The target is twitching motility protein PilT from Pseudomonadota: MNYLLDTHTFLWAAFSPNKLSAKAREAIRLAENQVSVSSVSFWEISLKYTLGKIELSNCTPADMPDIATQMGIEIVQLGAQETASFYQLPKVAHKDPFDRMIIWQAIQQQRILVSKDANFPEYRQFGLKVLW

The starting antibody Fv, with its heavy (H:) and light (L:) chains each numbered sequentially: VH: EVQLVQSGAEVKKPGSSVKVSCKASGYTFTDHYISWVRQAPGQGLEWMGEINPEEDYAYYAQKFQGRVTITADESTSTAYMELSSLRSEDTAVYYCARISDEGYQWLDYWGQGTLVTVSS VL: NFMLTQPHSVSESPGKTVTISCTRSSGNGKLLDVQWYQQRPGSAPTTVIYRTNRRPSGVPDRFSGSIDSSSNSASLTISGLKTEDEADYYCQSHEPFLTDIVFGGGTKLTVL

Predicted complex (target, then binder):
């Protein structure tokens, strides 16, 4: 199974794994699964850190790619065609551009998005698969 | 006041099993994982595993996989740890401890400990 | 998995300051977070530091913690030592991504 973590799920897996559901934790732990995080999540962390909306102890956003590598998590890069095709993701009430780009990556790459966010199930009608 | 109260000391023979209880009070039982840690005489602390009581799902240290079973009973706010195929090396004090909901996997409250002695 | 290495014992006089180290010794993995537990003889452990440098309610401010990224090491510092501080001290961390808890081997603090 191919999983993509949203930004909060990545941070919880690294720093607060007791906040993961049993399903999310099991999906992430199984060696047979491929688990990934988007470079969009690193951008979101970096921005929110400078805005004071995320606190990181003993590290900075610059450490997030190395933490992902240490965890055995694949880093999904943004491709030009993937980014440019983002306009094809239909508008919904949810507007967060980081979330919407991560959702689009999950749909395009056929990855199961691991997320607690109550807004993400609405995207199932556009091909998103969500686990929590 | 948060409290974790464990069952009393036990003396067991090699090859048998032991089941230690940990009754939680002073908080919503399903809001926190319960971790199990043991300490052999004169030795350090050793993590055995933990349980998410909300989902009734346990996670085990590799060393204990297959010998330990951790369960929870929401109706009595009680966690249990069962260790099977006991050996003399399993003589230890067994602690339950609550994992904080403040992140970073730290143990904020500990039970009083349960001495399990394995001897023939 | 990784290991946390602590000195076996440290000693210091009342009123002085002691520092107990805790070093992660595995590969290129970074020590991101450390907890410290105090255990007096015959008693259950209690938490004195969490999230590297935070104190639970009731822990005196003479207990402090830090991490030095360059040495991949955490420190528990106890100033104004009292005889009641004589105990075993354990550091603890976890693998990022995994919830497996790892304890250091423990340090016996003697207050002479």
């Amino acid at each position: 199974m191919n999983y993509l973590l949203d930004t909060h799920t990545f941070l919880w897996a690294a720093f607060s794994p007791n906040k993961l559901s049993a399903k999310a934790r099991e999906a992430i732990r199984l060696a047979e699964n491929q688990v990934s995080v988007s470079s969009v999540s690193f951008w979101e962390i970096s921005l929110k850190y400078t805005l004071g909306k995320i606190e990181l102890s003993n590290c900075t956003p610059a450490d997030m790619p190395d933490i992902a590598t240490q965890m055995g998590i694949e880093i999904v890069q943004l491709g030009a065609q993937e980014t440019a095709s983002f306009y094809q993701l239909p508008k919904v009430a949810h507007k967060d551009p980081f979330d919407r780009m991560i959702i689009w990556q999950a749909i395009q790459q056929q990855r199961i998005l691991v997320s607690k966010d109550a807004n993400f199930p609405e995207y199932r009608q556009f091909g998103l698969k969500v686990l929590w | 006041e948060v409290q974790l109260v464990q069952s009393g000391a036990e003396v067991k023979k090699p090859g048998s099993s032991v089941k230690v209880s940990c009754k939680a009070s002073g908080y919503t039982f399903t809001d926190h994982y319960i971790s199990w840690v043991r300490q052999a005489p004169g030795q350090g602390l050793e993590w055995m595993g933990e349980i998410n009581p909300e989902e009734d799902y346990a996670y085990y240290a590799q060393k204990f996989q297959g010998r330990v079973t951790i369960t929870a009973d929401e109706s009595t706010s009680t966690a249990y740890m069962e260790l099977s195929s006991l050996r003399s090396e399993d003589t230890a004090v067994y602690y339950c401890a609550r994992i904080s909901d403040e992140g970073y996997q730290w143990l904020d409250y500990w039970g009083q400990g349960t001495l399990v002695t394995v001897s023939s | 998995n990784f290991m946390l290495t602590q000195p076996h014992s440290v000693s210091e006089s009342p009123g002085k300051t002691v520092t107990i180290s805790c070093t992660r010794s595995s590969g290129n993995g970074k020590l991101l977070d450390v907890q410290w537990y105090q255990q007096r003889p015959g008693s259950a452990p209690t938490t004195v530091i969490y999230r590297t440098n935070r104190r639970p309610s009731g822990v005196p401010d003479r207990f402090s913690g830090s991490i030095d990224s360059s040495s991949n090491s955490a420190s528990l510092t106890i100033s104004g030592l009292k005889t009641e501080d004589e105990a075993d001290y354990y550091c603890q961390s976890h693998e990022p991504f995994l919830t497996d808890i790892v304890f250091g081997g423990g340090t016996k603090l003697t207050v002479l």

All structures and changes in binding described here are computed predictions, not measurements.

## Variant 1: L:P96E

Q: L:P96, in CDR-L3, rests against target M71. Is L:P96E worth making?

A: Probably not; binding is predicted to fall sharply. The variant has no reliable modelled placement on the target. Glutamate likely suits the nonpolar methionine poorly, and removing proline may also loosen the loop.

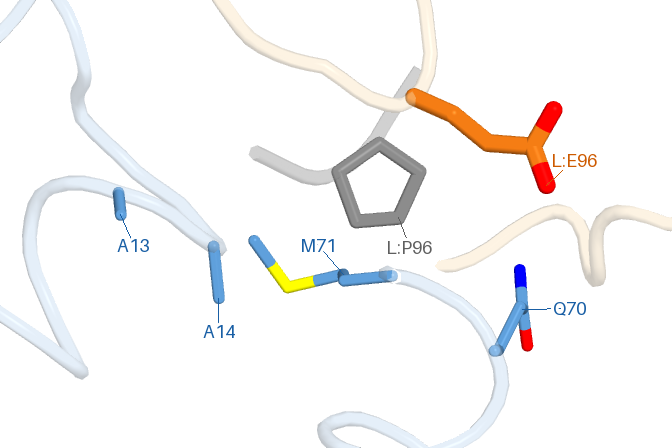
L:P96E beside target A13, A14, Q70 and M71, with the old side chain gray, the new one orange and target residues blue. In every panel, a dashed line is a polar contact in that particular model; the text follows the consensus of the predictions, so the two can differ.

## Variant 2: L:T52N

Q: L:T52, in CDR-L2, touches target N58 and hydrogen-bonds to it. What would you expect from L:T52N?

A: Expect roughly unchanged binding, so the starting design remains the incumbent. The asparagine hydrogen-bonds to target S57 instead. A backbone bond to target N58 passes from L:L32 to L:L31, and L:K30 loses its backbone bond to target Q70. This polar target loop seems to accept either small polar side chain.

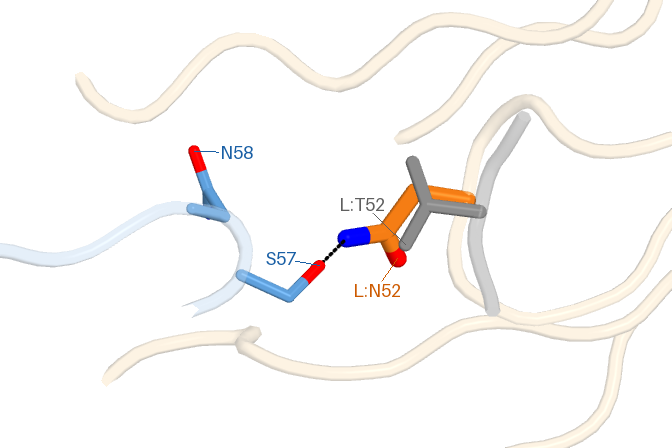
L:T52N with target S57 and N58.

## Variant 3: L:T99E

Q: L:T99, in CDR-L3, lies against target P17 and R25 and hydrogen-bonds to the arginine. Is L:T99E a stronger binder than the incumbent?

A: No, it is predicted to be weaker, and its contacts are uncertain. An acid beside arginine looks attractive, but glutamate may be too long to place its charge well in the space threonine fills.

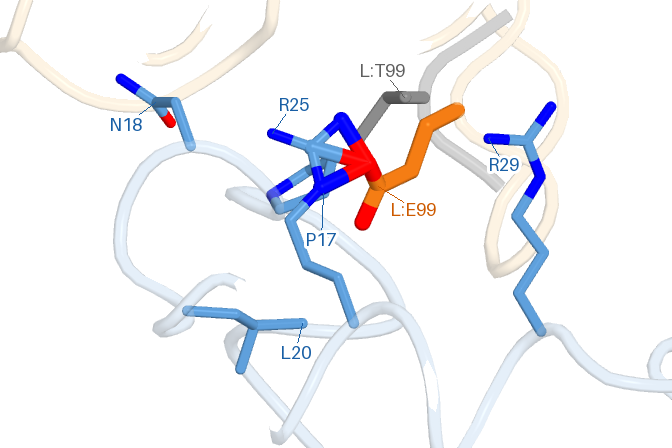
L:T99E near target P17, R25 and R29.

## Variant 4: H:N52M and L:K30T

Q: H:N52, in CDR-H2, only grazes target L20. L:K30, in CDR-L1, forms a salt bridge with target D63, and its backbone hydrogen-bonds to target Q70. Are H:N52M and L:K30T worth making together?

A: Probably not; a large loss of binding is predicted, with no dependable structure for the complex. Threonine cannot keep the salt bridge, which is a plausible cause, though the methionine may share the blame.

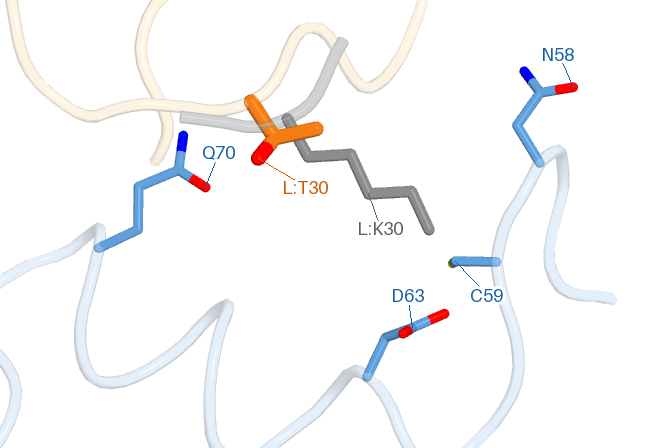
L:K30T with target N58, C59, D63 and Q70.

## Variant 5: H:Y33F

Q: H:Y33, in CDR-H1, sits against target N18. What would you expect if H:Y33F were applied?

A: Expect weaker binding, likely. The modelled complex is too uncertain to show new contacts. Phenylalanine keeps the ring and lacks only the hydroxyl, which suggests that this group is useful beside a polar patch of the target.

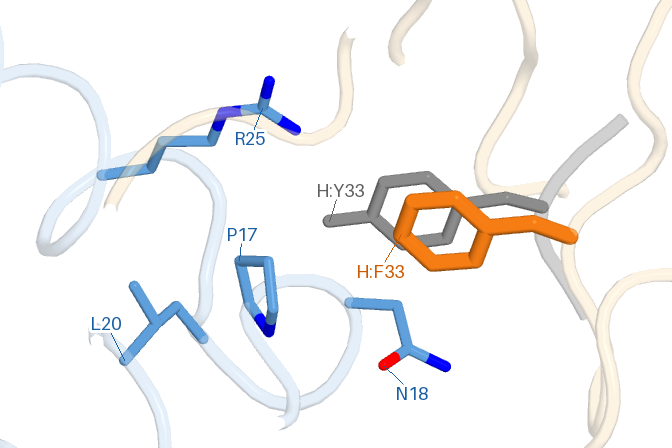
H:Y33F near target P17, N18, L20 and R25.

## Variant 6: H:G103Q

Q: H:G103, in CDR-H3, brushes target F15 and S16. Does H:G103Q bind more strongly than the incumbent?

A: No, the prediction is weaker binding, with no clear bound arrangement. Glycine takes little room and allows backbone angles that other residues resist, so glutamine may crowd the site or reshape the loop.

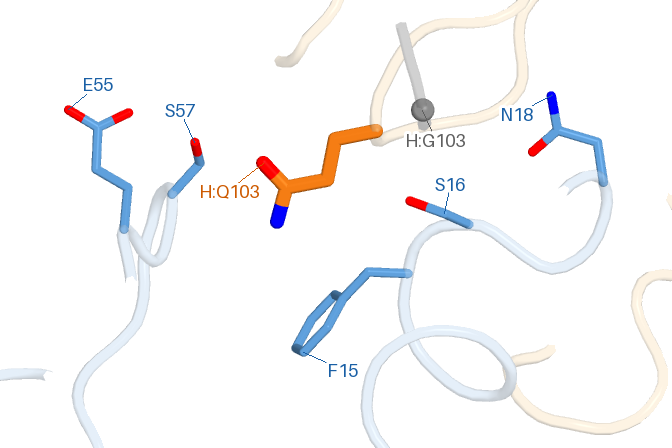
H:G103Q with target F15, S16, N18, E55 and S57.

## Variant 7: H:Y57R

Q: H:Y57, in CDR-H2, covers target A22 and hydrogen-bonds to target E26. Is H:Y57R worth a try?

A: Probably not; predicted binding drops steeply, and the binder cannot be placed with confidence. Arginine could in principle pair with the glutamate, but its flexible chain is probably a poor substitute for a flat ring lying on this helix.

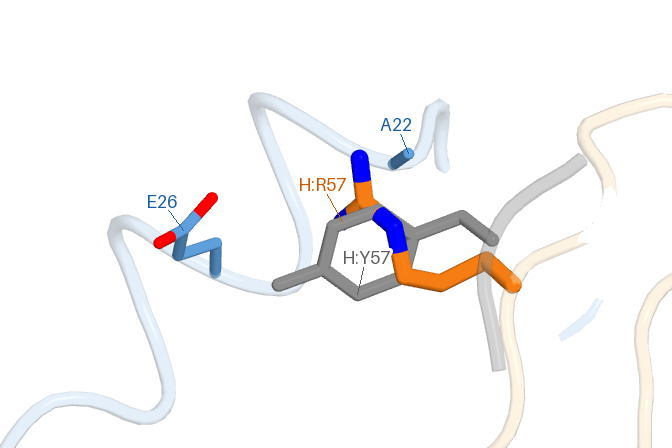
H:Y57R beside target A22 and E26.

## Variant 8: L:H94F and L:T99D

Q: In CDR-L3, L:H94 hydrogen-bonds to the backbone of target A14 and touches target P17. L:T99 contacts target P17 and hydrogen-bonds to target R25. What would you expect from L:H94F with L:T99D?

A: Expect stronger binding, probably. This variant becomes the incumbent, carrying both replacements forward. L:F94 nestles against target A14, F15 and P17, while L:D99 contacts target R25 and R29 and forms a salt bridge with R25. Backbone hydrogen bonds from L:K30 to target Q70 and from L:F97 to target A13 are lost.

Phenylalanine plausibly suits the nonpolar patch, and aspartate may fit where the longer glutamate of variant 3 does not. Neither replacement is tested alone, so the credit cannot be divided.

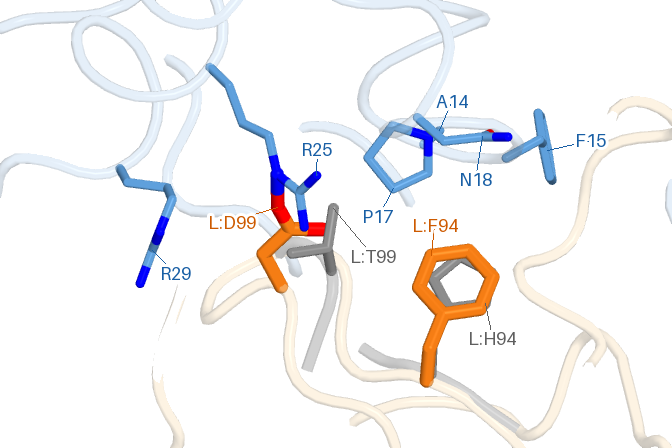
L:H94F and L:T99D with target A14, F15, P17, R25 and R29.

## Variant 9: H:S100T and L:L98D

Q: H:S100, in CDR-H3, hydrogen-bonds through its backbone to target N18, and L:L98, in CDR-L3, just reaches target R29. Does combining H:S100T and L:L98D give a stronger binder than the incumbent?

A: No, it is predicted to be far weaker, and no trustworthy contacts emerge. Threonine's extra methyl might disturb CDR-H3, or another acid next to L:D99 might unsettle CDR-L3. The pair leaves the cause open.

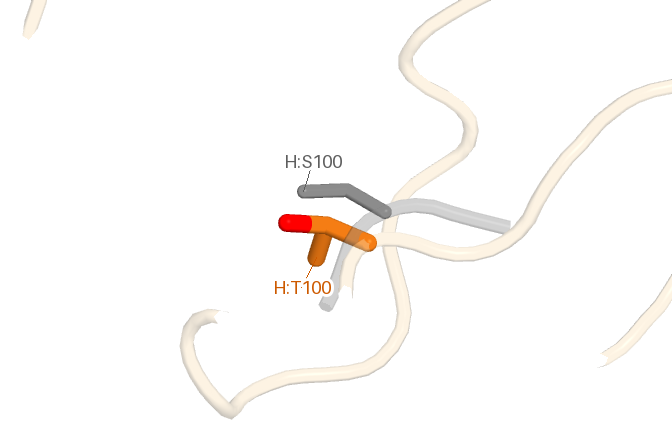
H:S100T, with no target residue near enough to be drawn.

## Variant 10: H:Y57L

Q: In the incumbent, H:Y57 of CDR-H2 lies across target A22 and E26 and hydrogen-bonds to the latter. Would H:Y57L be worth it?

A: Probably not; binding is predicted to fall a long way, leaving the bound geometry unresolved. Leucine offers nonpolar bulk without a ring or hydroxyl. Since arginine also fares badly, the site seems to need tyrosine's combination of flat shape and hydrogen bonding.

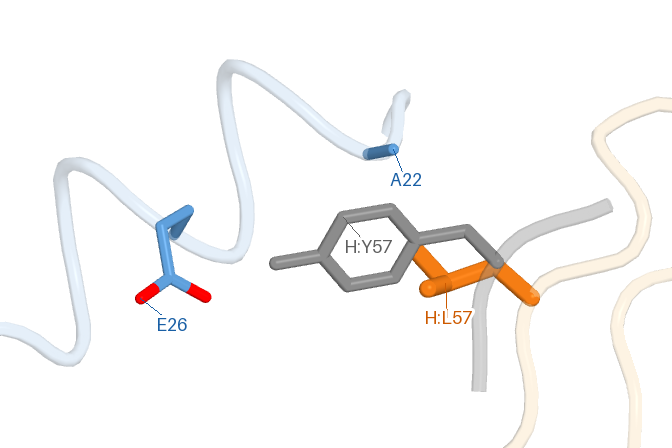
H:Y57L beside target A22 and E26.

## Variant 11: H:I99N

Q: H:I99, in CDR-H3, makes only glancing contact with target N18. What would you expect from H:I99N?

A: Expect much weaker binding, likely. Two asparagines could hydrogen-bond, but no convincing complex is predicted. The isoleucine may support the base of the loop through nonpolar packing that a smaller, polar residue cannot supply.

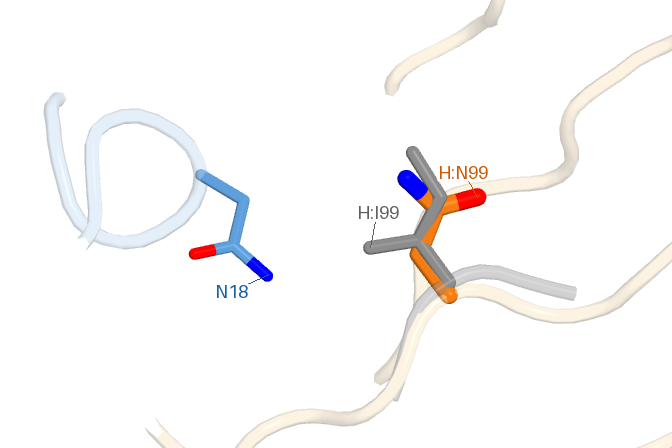
H:I99N with target N18.

## Variant 12: L:G29Y and L:P96M

Q: L:G29, in CDR-L1, skims target Q70, while L:P96, in CDR-L3, leans on target M71. Is the variant with L:G29Y and L:P96M a stronger binder than the incumbent?

A: No, its computed binding is far weaker, and its position on the target is uncertain. Tyrosine may be too bulky for the glycine site. Methionine keeps L:96 nonpolar, so this result and variant 1 hint that proline's rigid ring matters, although the two replacements here cannot be separated.

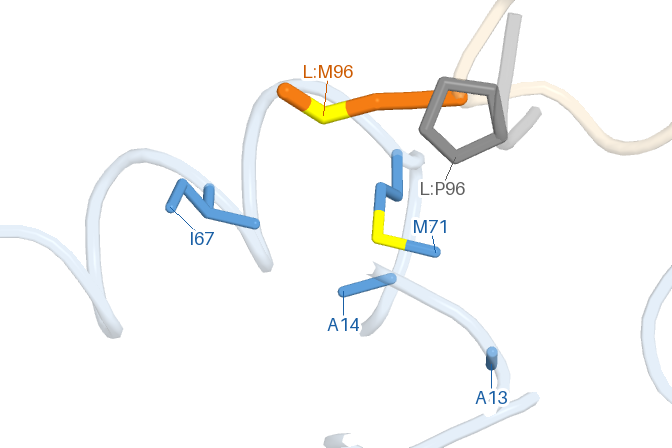
L:P96M near target A13, A14, I67 and M71.

## Variant 13: H:I99L

Q: H:I99, at the base of CDR-H3, scarcely reaches target N18. Is H:I99L worth making?

A: Probably, yes. A large gain in binding is predicted, and this variant becomes the incumbent. Leucine settles against target N18, H:Y59 gains contact with target R29, and L:L32 with target F15. Meanwhile, H:Y33 loses a hydrogen bond to target R25, H:S100 its backbone bond to target N18, and L:F94 its contact with target A14.

Unlike asparagine, leucine preserves isoleucine's size and nonpolar character. It branches one carbon farther from the backbone, which probably improves the fit.

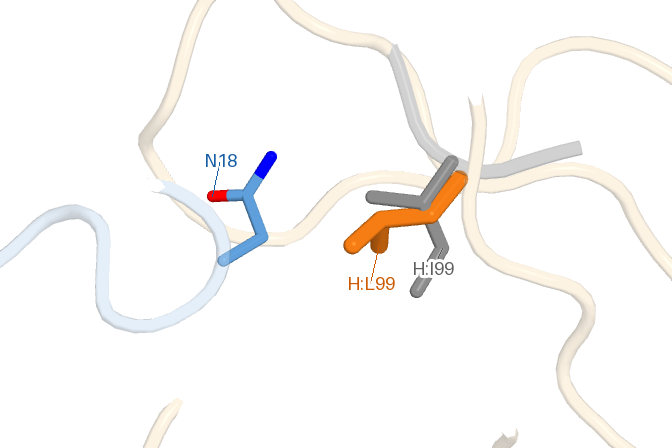
H:I99L with target N18.

## Variant 14: L:E95D

Q: L:E95, in CDR-L3, has no consistent contact with the target. What would you expect if L:E95D were applied?

A: Expect stronger binding, probably, and this replacement joins the incumbent. Aspartate makes no lasting target contact either. Elsewhere, H:S100 regains its backbone bond to target N18, L:F94 returns to target A14, and L:L32 meets target C59, while H:Y104 loses its packing and hydrogen bond with target S57. No direct contact explains the gain; the shorter acid may help neighboring loops settle.

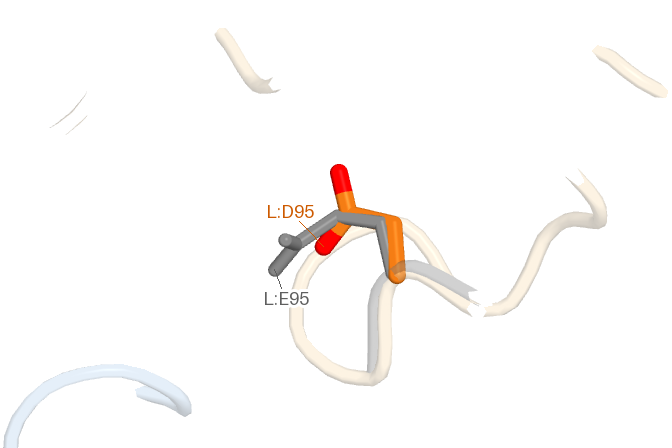
L:E95D, with no target residue close enough to appear.

## Variant 15: H:Y104V and H:Q105W

Q: In CDR-H3, H:Y104 presses against target F15, and its backbone hydrogen-bonds to target S16 and to the backbone of F15. H:Q105 touches target P17. Do H:Y104V and H:Q105W make a stronger binder than the incumbent?

A: No, far weaker binding is predicted. Valine hardly reaches target F15 and S16, while tryptophan lies against target P17 and R25. H:Y33 recovers its hydrogen bond to target R25, but L:R51 loses one to target S57, and L:F94 leaves target A14. Losing the tyrosine's contacts is a likely cause, though the bulky tryptophan may contribute.

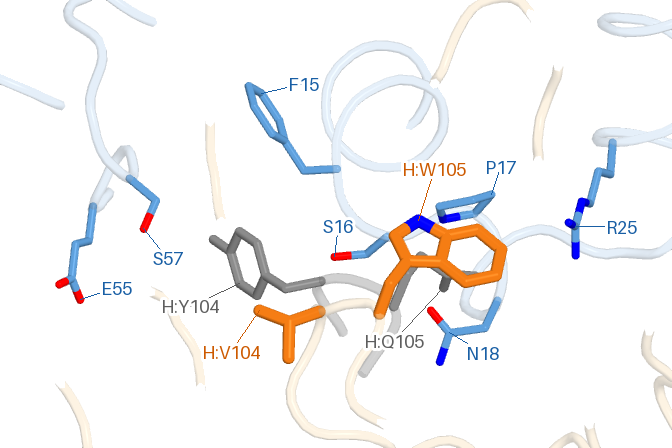
H:Y104V and H:Q105W near target F15, S16, P17 and R25.

## What the predictions favor

The best design is variant 14, which carries H:I99L, L:H94F, L:E95D and L:T99D. It is predicted to bind far better than the start, and its interface is modelled with confidence.

Its sequence: VH: EVQLVQSGAEVKKPGSSVKVSCKASGYTFTDHYISWVRQAPGQGLEWMGEINPEEDYAYYAQKFQGRVTITADESTSTAYMELSSLRSEDTAVYYCARLSDEGYQWLDYWGQGTLVTVSS VL: NFMLTQPHSVSESPGKTVTISCTRSSGNGKLLDVQWYQQRPGSAPTTVIYRTNRRPSGVPDRFSGSIDSSSNSASLTISGLKTEDEADYYCQSFDPFLDDIVFGGGTKLTVL

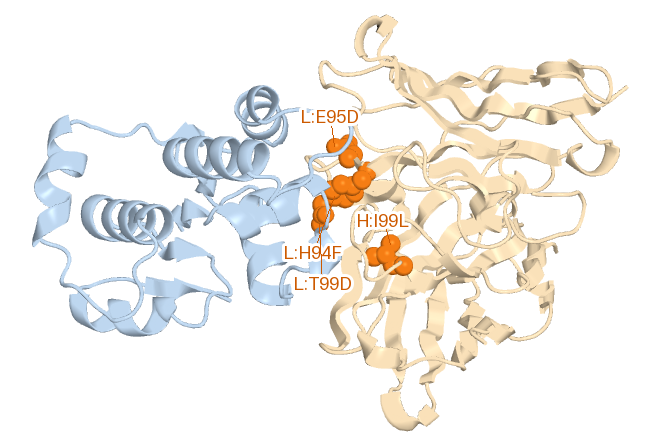
The whole final complex, with the target pale blue, the binder pale orange and side chains that differ from the start as orange spheres.

The predictions favor nonpolar and aromatic side chains over target A14, F15, P17, I67 and M71. L:F94, L:P96, L:F97, L:L32 and H:Y104 cover this surface, and H:Y104 adds backbone hydrogen bonds. At target N18, they favor leucine at H:99 and tyrosine at H:33, alongside the backbone of H:S100.

Along the helix bearing target A22, R25, E26 and R29, the preferred design places tyrosines at H:57 and H:59 and acids opposite the arginines. H:E50 pairs with target R25, and the short L:D99 with both. Elsewhere the charges reverse: L:K30 meets target D63, and L:R51 and L:R54 meet target E55. Small polar residues, L:D33 and L:T52, serve target S57 and N58. Aspartate is also preferred to glutamate at L:95, apparently for indirect reasons.

The predictions argue against replacing the tyrosines at H:33 and H:57, making H:99 polar, enlarging H:G103, or putting glutamate at L:96 or L:99. Paired replacements suggest, less firmly, keeping L:K30 and H:Y104. Matching charge or polarity alone appears insufficient on this target, where side-chain length and branching also shape predicted binding.